Biochemist: The target is an acyl-CoA N-acyltransferase from Acetobacter senegalensis.

Target sequence: MQNTRIVGFMALDKKQNWLRQLFVDPSCQRAGIGRRLLDDAKQEMPQGFWLRTTANNLNARQFYEKAGLRFDGLSLYERYQREIAIFRWP

Starting minibinder: QEAELAKFFDDAAMPEYPEKDKKNKTKYYVIFIVIDKNGRIKKVSGTASDGAITAANAVASKSKKSLKFFFRLARLFAKSALKQ

Structure prediction before any mutation:
Amino acid sequence: MQNTRIVGFMALDKKQNWLRQLFVDPSCQRAGIGRRLLDDAKQEMPQGFWLRTTANNLNARQFYEKAGLRFDGLSLYERYQREIAIFRWP
Amino acid sequence: QEAELAKFFDDAAMPEYPEKDKKNKTKYYVIFIVIDKNGRIKKVSGTASDGAITAANAVASKSKKSLKFFFRLARLFAKSALKQ
């Protein structure tokens, strides 16, 4: 049995140009895992893609902006009264 | 608290956006970053159903014990992709 450890994960809906999920293991603070995954998303969807995060997730929003995504507005998720921030690349 | 890093996943409480087929036949292209026993960083890819992604996202956003389930699922995908 190998002692392989997963430190990052990303899921793409290529039909809708949607980065559905990006996770970086909080126990691993190695620089660049999230950026590696975002660079992979740019390669897999070179025509562009979008994602969303809760508007109060300031760490994620800063990370996306630093990685070259642009903020594309807020919307309200009515069911849970939660603001959603939309980001796009390019 | 490291729970903030898990929030890169767009909190699992949000529904799918935009509107999409709910028949659970969508296959997502998934990429994992892994560290092997020698400390090397490797990229592994595969596919996953919408239900598996939704469950993993919900688990990752709510509970530390649920990360074991998430990583077990991801390990299965990593094993499959390594045969390529």
């Amino acid at each position: 049995m190998q002692n392989t450890r997963i430190v990052g994960f990303m899921a793409l809906d290529k039909k809708q140009n949607w980065l559905r999920q990006l996770f970086v293991d909080p126990s691993c603070q190695r620089a660049g895992i999230g950026r590696r995954l975002l660079d992979d998303a740019k390669q897999e969807m070179p025509q562009g893609f979008w994602l969303r995060t809760t508007a109060n997730n300031l760490n994620a929003r800063q990370f996306y902006e630093k990685a070259g995504l642009r903020f594309d507005g807020l919307s309200l998720y009515e069911r849970y009264q939660r603001e959603i921030a939309i980001f796009r690349w390019p | 608290q490291e729970a903030e890093l898990a929030k890169f996943f767009d909190d699992a409480a949000m529904p799918e956006y935009p509107e999409k087929d709910k028949k659970n036949k969508t296959k997502y292209y998934v990429i994992f970053i892994v560290i092997d026993k020698n400390g090397r960083i490797k990229k592994v890819s595969g596919t996953a159903s919408d239900g598996a992604i939704t469950a993993a996202n919900a688990v990752a956003s709510k509970s530390k014990k649920s990360l074991k389930f998430f990583f077990r699922l991801a390990r299965l995908f990593a094993k499959s992709a390594l045969k390529q």

The structures and binding effects are all computed, and none has been checked by experiment.

The first variant is F9Y, D10N, E16I and P18S. In the binder's loop, F9 rests on target F23 and E16 on target W18, while D10 and P18 have no steady partner. Tell me whether this affects binding.

Structural biologist: It doesn't appear to in the prediction, so the starting design remains our template. Binder Y9 keeps the aromatic contact with target F23, while binder I16 only brushes the surface.

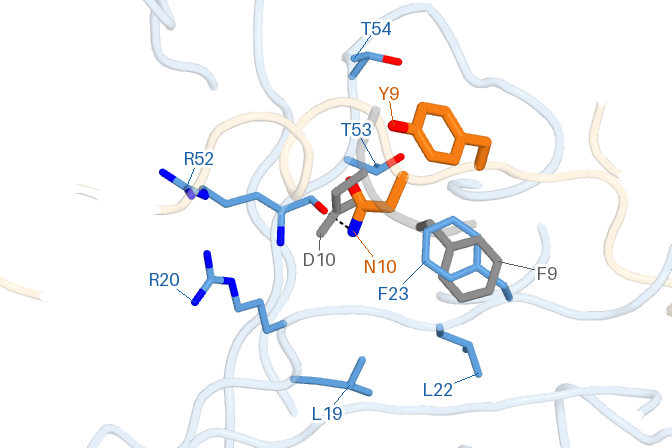
F9Y and D10N near target R20, F23 and R52, with old side chains gray, new ones orange and target residues blue. Dashes in these pictures mark polar contacts in a single prediction; the text counts only contacts that most of the models share.

Biochemist: Take E2D, E4D, K20A and D36E. The three acids make only glancing contacts, and binder K20 sits near the like-charged target R20. Does this variant bind more tightly than the template?

Structural biologist: No; predicted binding is weaker. The repulsion goes, but the binder shifts, separating its M14 from target Y77 and its I53 from target R20. Those losses may outweigh the relief.

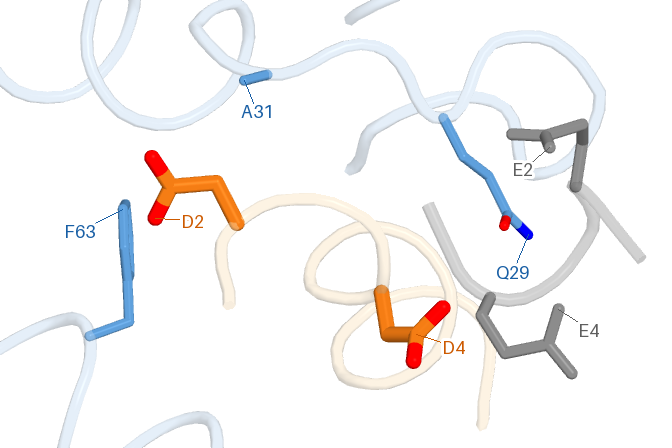
E2D and E4D near target Q29, A31 and F63, with the old binder overlaid on the new pose.

Biochemist: Binder M14 lies against target T54, Y77 and I84, P15 against target Y77, K37 against target N3, and I41 against target R36. Is binding lower or higher after M14L, P15I, K37V and I41K?

Structural biologist: Lower, by prediction. The variant has no reliable placement, so its contacts are unknown. Reshaping the loop or putting lysine beside target R36 could each contribute.

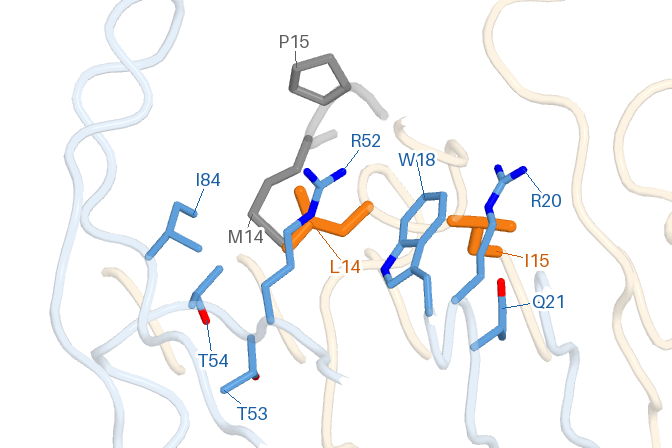
M14L and P15I, overlaid on the template's pose, near target R52, T54 and I84.

Biochemist: Consider E16Q, F32Y, F71V and A74M. Binder E16 touches target W18. The other three meet target I6, with F32 also on target F9, and F71 on target F23 and D25. Is this an upgrade?

Structural biologist: No, more of a predicted sidegrade. In a shifted pose, binder Q16 meets target R52 and Y77, Y32 keeps both partners, and M74 reaches target F9. These may offset losses, including most of binder position 71's packing.

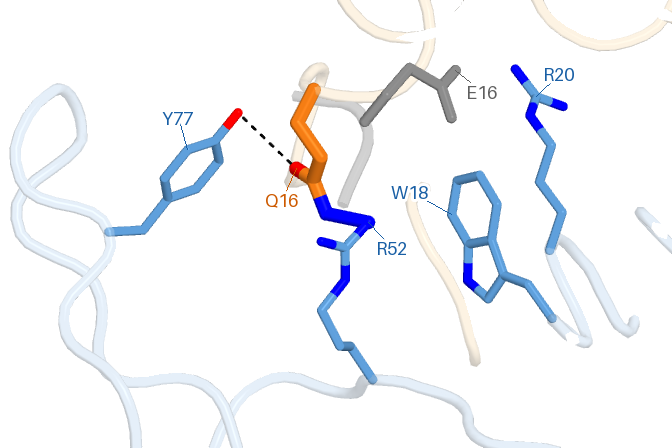
E16Q among target W18, R20, R52 and Y77.

Biochemist: Now E16D, K20E, F32A and K43F. Binder E16 and K20 lie by target W18 and R20 respectively, F32 covers target I6 and F9, and K43 forms a salt bridge with target D40. Tell me whether binding responds.

Structural biologist: It seems to: computed binding weakens, and no dependable pose emerges. Alanine cannot fill a ring's space and phenylalanine cannot form a salt bridge, but neither explanation is isolated.

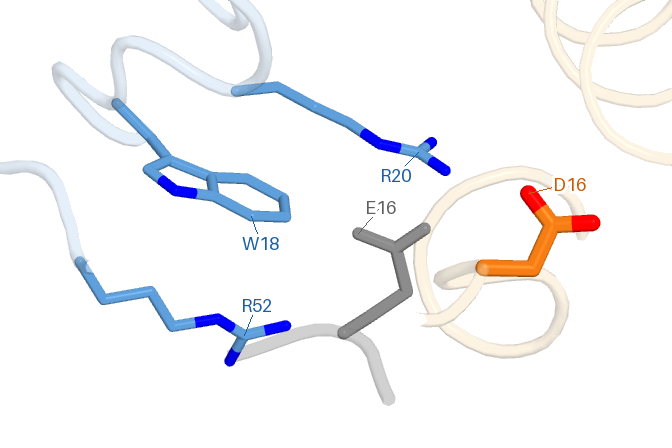
E16D, overlaid on the template's pose, near target W18, R20 and R52.

Biochemist: Binder F9 and E16 touch target F23 and W18, P18 is free, and T54 hydrogen-bonds to target R20. Does the F9L, E16Y, P18H and T54E variant bind more tightly?

Structural biologist: No, modelled binding is essentially unchanged. Binder Y16 gains packing and a backbone hydrogen bond with target Y77, while the other three new residues only graze the target. Gains and losses plausibly cancel.

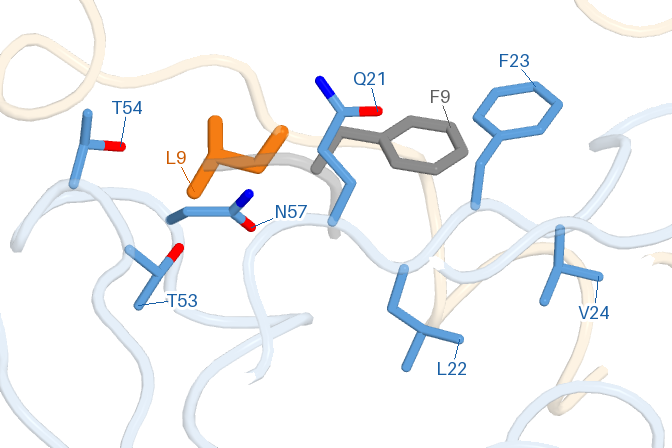
F9L near target L22, F23 and N57.

Biochemist: Binder E2 grazes target Q29, F8 nestles against target L22, A60 and F63, K43 pairs with target D40, and F70 covers target F9 and F23. Is binding lower or higher after E2N, F8M, K43A and F70M?

Structural biologist: Neither; the prediction is essentially the same. Binder M8 retains target L22 and M70 retains target F9, so methionine may supply enough hydrophobic contact. The lost salt bridge looks dispensable here.

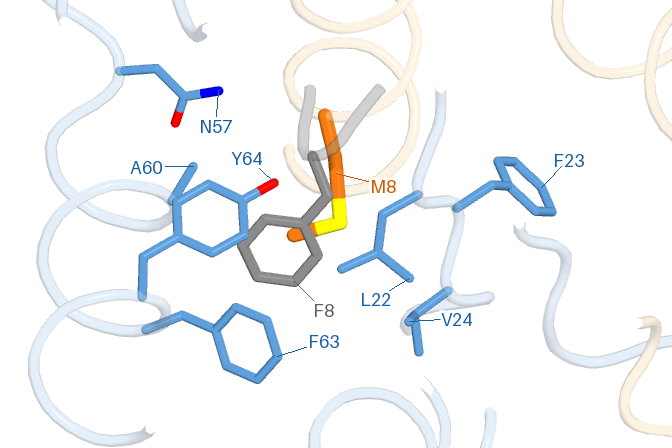
F8M beside target L22, A60 and F63.

Biochemist: Binder A6 has no partner, E16 meets target W18, and F70 meets target F9 and F23. Binder I31 pairs its backbone with target M10 and leans on target L37 and D40. Are A6Y, E16R, I31L and F70D an upgrade?

Structural biologist: No, a large predicted downgrade, with no trustworthy pose. F70D is a reasonable suspect, since burying a charge against aromatic rings is costly, but three other changes accompany it.

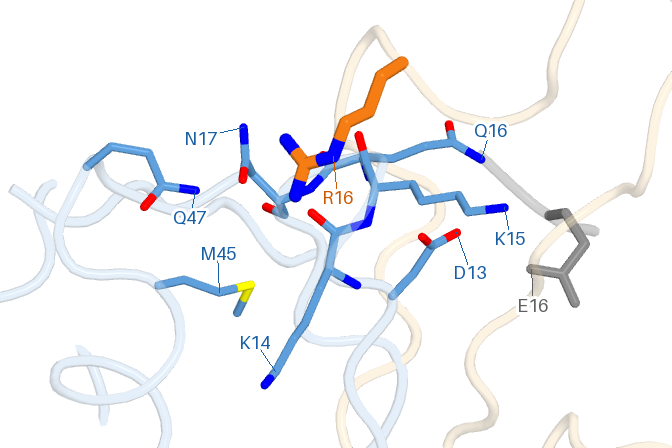
E16R, overlaid on the template's pose, near target D13, K14 and K15.

Biochemist: Take F8S, D10Y, P18S and I35E. Binder F8 touches target L22, A60 and F63, while D10 and P18 are free. Binder I35 touches target V7 and bonds to the backbone of target R5. Tell me whether these affect binding.

Structural biologist: They don't appear to, as modelled. Binder E35 keeps the backbone bond and adds a salt bridge to target R5, perhaps compensating for the packing that the small serine gives up.

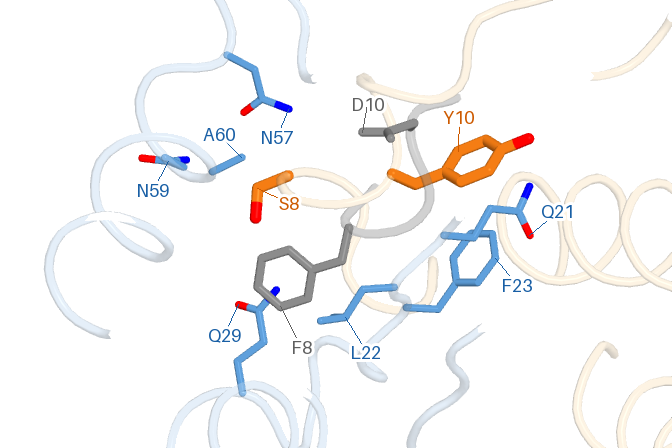
F8S and D10Y near target Q21, N57 and A60, with the old binder overlaid on the new pose.

Biochemist: What about F8M, Y17F, N57L and F70Y? Binder F8 and F70 occupy their hydrophobic patches, Y17 brushes target W18, and N57 hydrogen-bonds to target Q21. Is binding tighter?

Structural biologist: No, it is predicted to be essentially unchanged. Binder M8 holds target A60 and F63, and Y70 holds target F23, which may suffice. Binder L57 loses the hydrogen bond at no evident net cost.

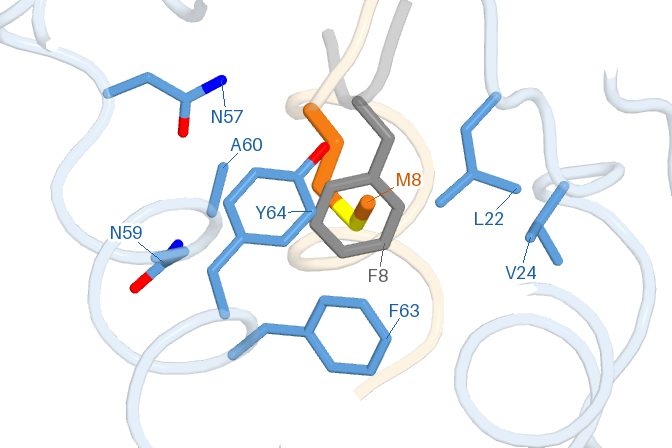
F8M near target L22, A60 and F63.

Biochemist: Binder E4 skims target N57 and N59, Y17 skims target W18, P18 is free, and K20 faces target R20. Is binding lower or higher after E4T, Y17L, P18K and K20E?

Structural biologist: Neither; computed binding is about the same. Binder L17 gains contact with target R20 as binder I53 loses it. The new glutamate forms no salt bridge, which may be why reversing the charge brings no apparent gain.

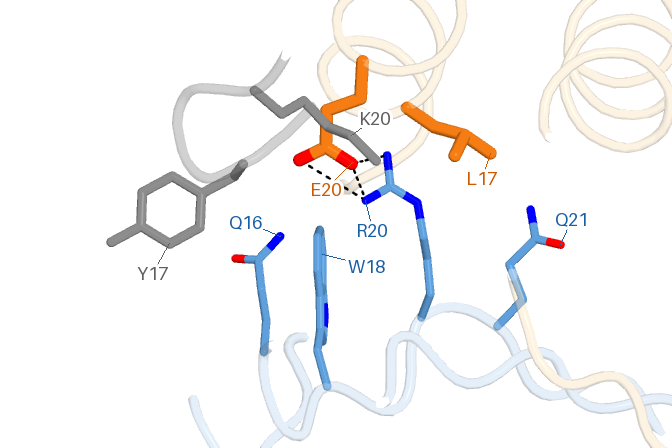
Y17L and K20E near target W18 and R20, with the old binder overlaid on the new pose.

Biochemist: Consider F8Y, D10V, Y17L and I53P. Binder F8 sits on target L22, A60 and F63, D10 and Y17 touch little, and helical I53 rests on target R20. An upgrade?

Structural biologist: No, a modelled sidegrade. The pose shifts, binder Y8 moves to target V24 and P26, and P53 loses contact. Extra packing by the binder's first strand against target G8 and M10 may compensate.

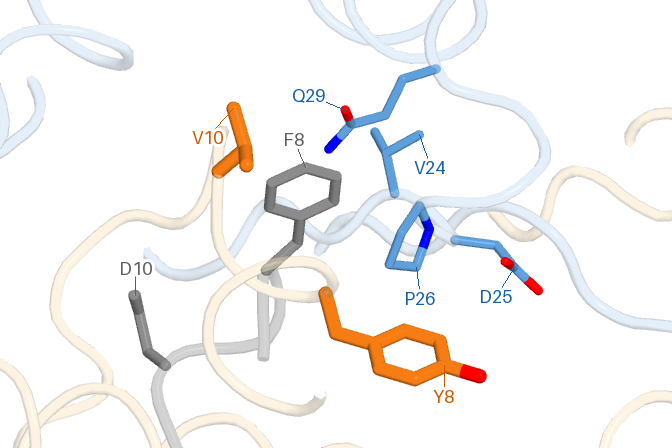
F8Y and D10V near target V24 and P26, with the old binder overlaid on the new pose.

Biochemist: Binder F9 touches target F23, D10 is free, I35 meets target R5 and V7, and T54 bonds to target R20. Tell me whether F9E, D10Y, I35E and T54A affect binding.

Structural biologist: The prediction suggests they don't. Binder E35 again forms a salt bridge with target R5, possibly balancing the lost ring contact and hydrogen bond. The template is still the starting design.

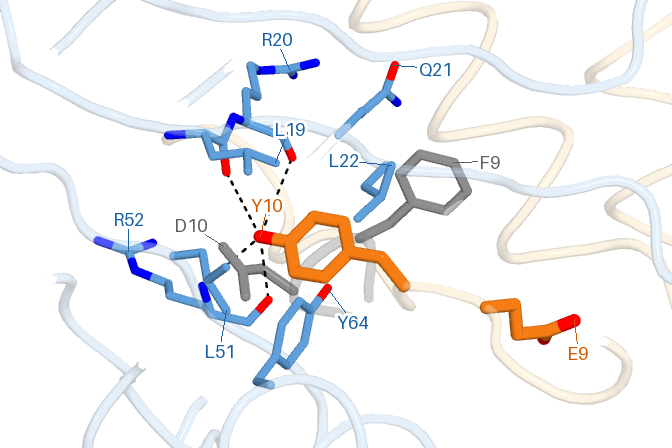
D10Y and F9E near target R20, Q21 and L22, with the old binder overlaid on the new pose.

Biochemist: Now F9R, D10Y, Y29T and N57F. Binder F9 meets target F23, D10 is free, and N57 bonds to target Q21. On the first strand, Y29 lies against target L12, K14 and E44. Does this variant bind more tightly?

Structural biologist: Yes, it is predicted to, and all four changes enter the template. Binder F57 settles against target Q21 and F23, perhaps replacing the ring lost at binder position 9. Binder T29 keeps just the backbone bond to target L12, and binder R9 and Y10 have no steady partners. No single change can take the credit.

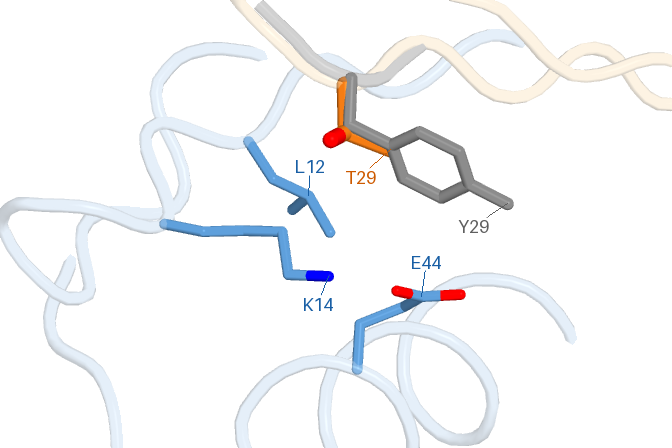
Y29T beside target L12, K14 and E44.

Biochemist: In this template, binder L5 grazes target N59, F57 meets target Q21 and F23, A60 is free, and F71 grazes target I6. Is binding lower or higher after L5S, F57L, A60M and F71L?

Structural biologist: Neither; expected binding is essentially the same. Binder L57 and M60 reach target F9, and L71 rests on target I6. Binder V30 leaves target F9, however, so packing may simply be redistributed.

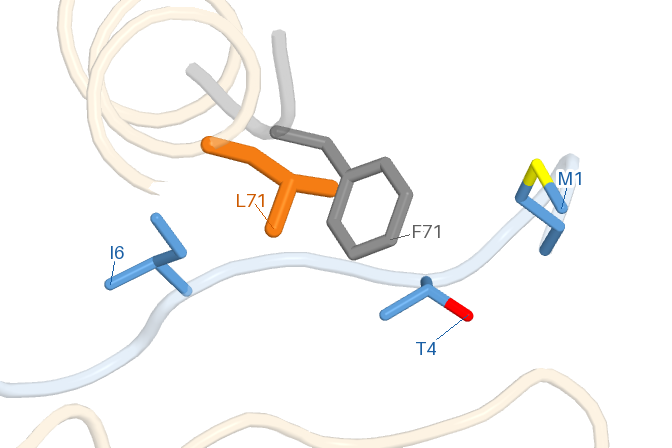
F71L near target M1, T4 and I6.

Biochemist: Take A12V, I31R, F71D and F77M. Binder A12 and F77 lack partners, I31 has packing and backbone contact with target M10, and F71 grazes target I6. Is this an upgrade?

Structural biologist: Yes, a large predicted upgrade, and all four join the template. Binder R31 keeps target M10 and forms salt bridges with target D40 and E44; arginine's long, positively tipped chain plausibly suits that mixed surface. Binder V12 reaches target Y80, and M77 reaches target F9. The shifted pose also pairs binder E2 with target R82, and binder K37's backbone with target N3. Binder D71 sits near the like-charged target D25, so not every change necessarily helps.

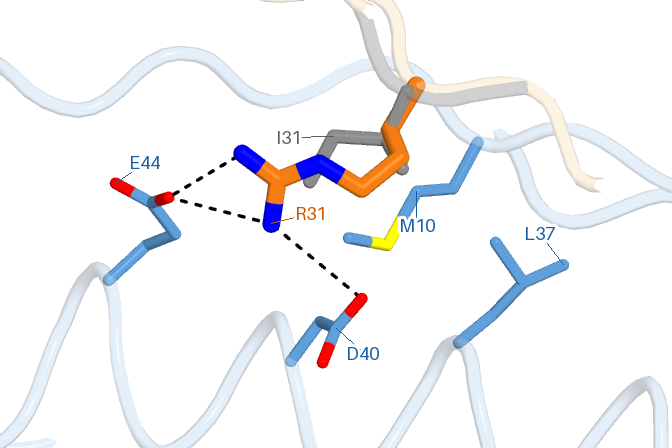
I31R among target M10, L37, D40 and E44.

Biochemist: Binder K27 brushes target L12, F32 covers target I6 and F9, K43 pairs with target D40, and I53 touches target R20. Tell me whether K27A, F32L, K43N and I53V affect binding.

Structural biologist: They seem to: predicted binding weakens greatly. Binder L32 and V53 keep their partners, but N43 loses the salt bridge and K37 its backbone bond to target N3. An earlier variant tolerates K43A, so losing the ring at binder position 32 may matter, though the contacts don't settle it.

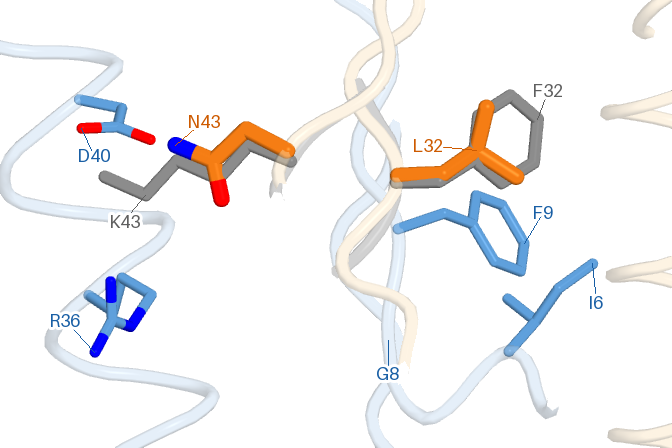
F32L and K43N near target I6, F9, R36 and D40.

Biochemist: Binder D11 touches target R20, while D36 and L67 touch little or nothing. Binder I33 sits among target V7, I33, R36 and L37. Does the D11F, I33H, D36E and L67E variant bind more tightly?

Structural biologist: No, computed binding is essentially unchanged. Binder H33 keeps the backbone bonds to target V7 and G8 and adds a hydrogen bond to target D40, which may repay its reduced packing. The other three barely engage.

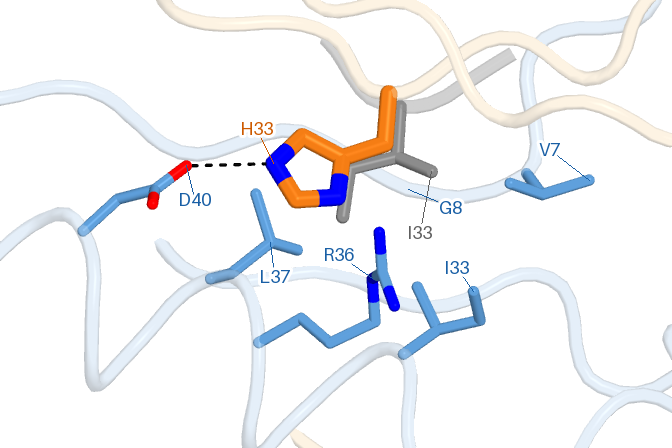
I33H among target V7, R36, L37 and D40.

Biochemist: Binder D11 meets target R20, V12 meets target Y80, P15 skims target Y77, and L67 is free. Is binding lower or higher after D11E, V12L, P15K and L67G?

Structural biologist: Neither, by prediction. The binder shifts, putting E11 on target Y80, and L12 and K15 on target Y77, while E2 loses its salt bridge to target R82. It seems to trade one set of contacts for another.

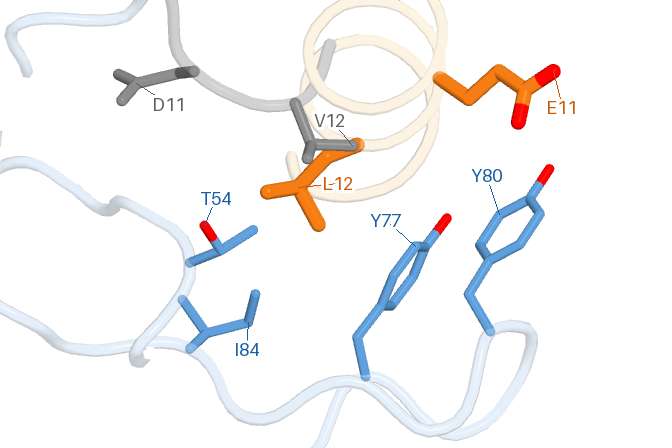
D11E and V12L near target Y77, Y80 and I84, with the old binder overlaid on the new pose.

Biochemist: Which design comes out best overall?

Structural biologist: The one carrying F9R, D10Y, A12V, Y29T, I31R, N57F, F71D and F77M. It is predicted to bind far better than the start, with a confidently modelled interface.

Final sequence: QEAELAKFRYDVAMPEYPEKDKKNKTKYTVRFIVIDKNGRIKKVSGTASDGAITAAFAVASKSKKSLKFFDRLARLMAKSALKQ

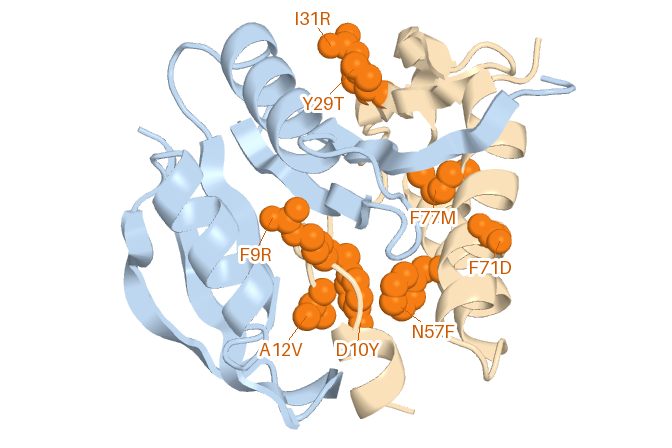
The final complex, with the target pale blue, the binder pale orange and side chains that differ from the start as orange spheres.

Biochemist: So what does this target want from a binder?

Structural biologist: The predictions favor an extended strand, with binder positions 29, 31, 33, 35 and 37 pairing backbone to backbone along the target from L12 to N3. Those bonds can survive side-chain changes, leaving room to match the neighboring surface. The favored design places R31 and K43 by the target's acidic D40, with R31 also reaching target E44, and an aromatic residue at 32 over target I6 and F9.

They also favor hydrophobic cover for target F9 and F23, supplied by binder F57, F70, L73, A74 and M77, and acidic or hydrogen-bonding partners for target R20, supplied by binder Y28, D50 and T54. Binder loop positions 8 to 12 and 16 to 18 accept varied side chains.

What they suggest avoiding is losing the ring at binder position 32, putting an acid at 70, or changing 14, 15, 37 and 41 together. Each warning is an inference from changes made in groups.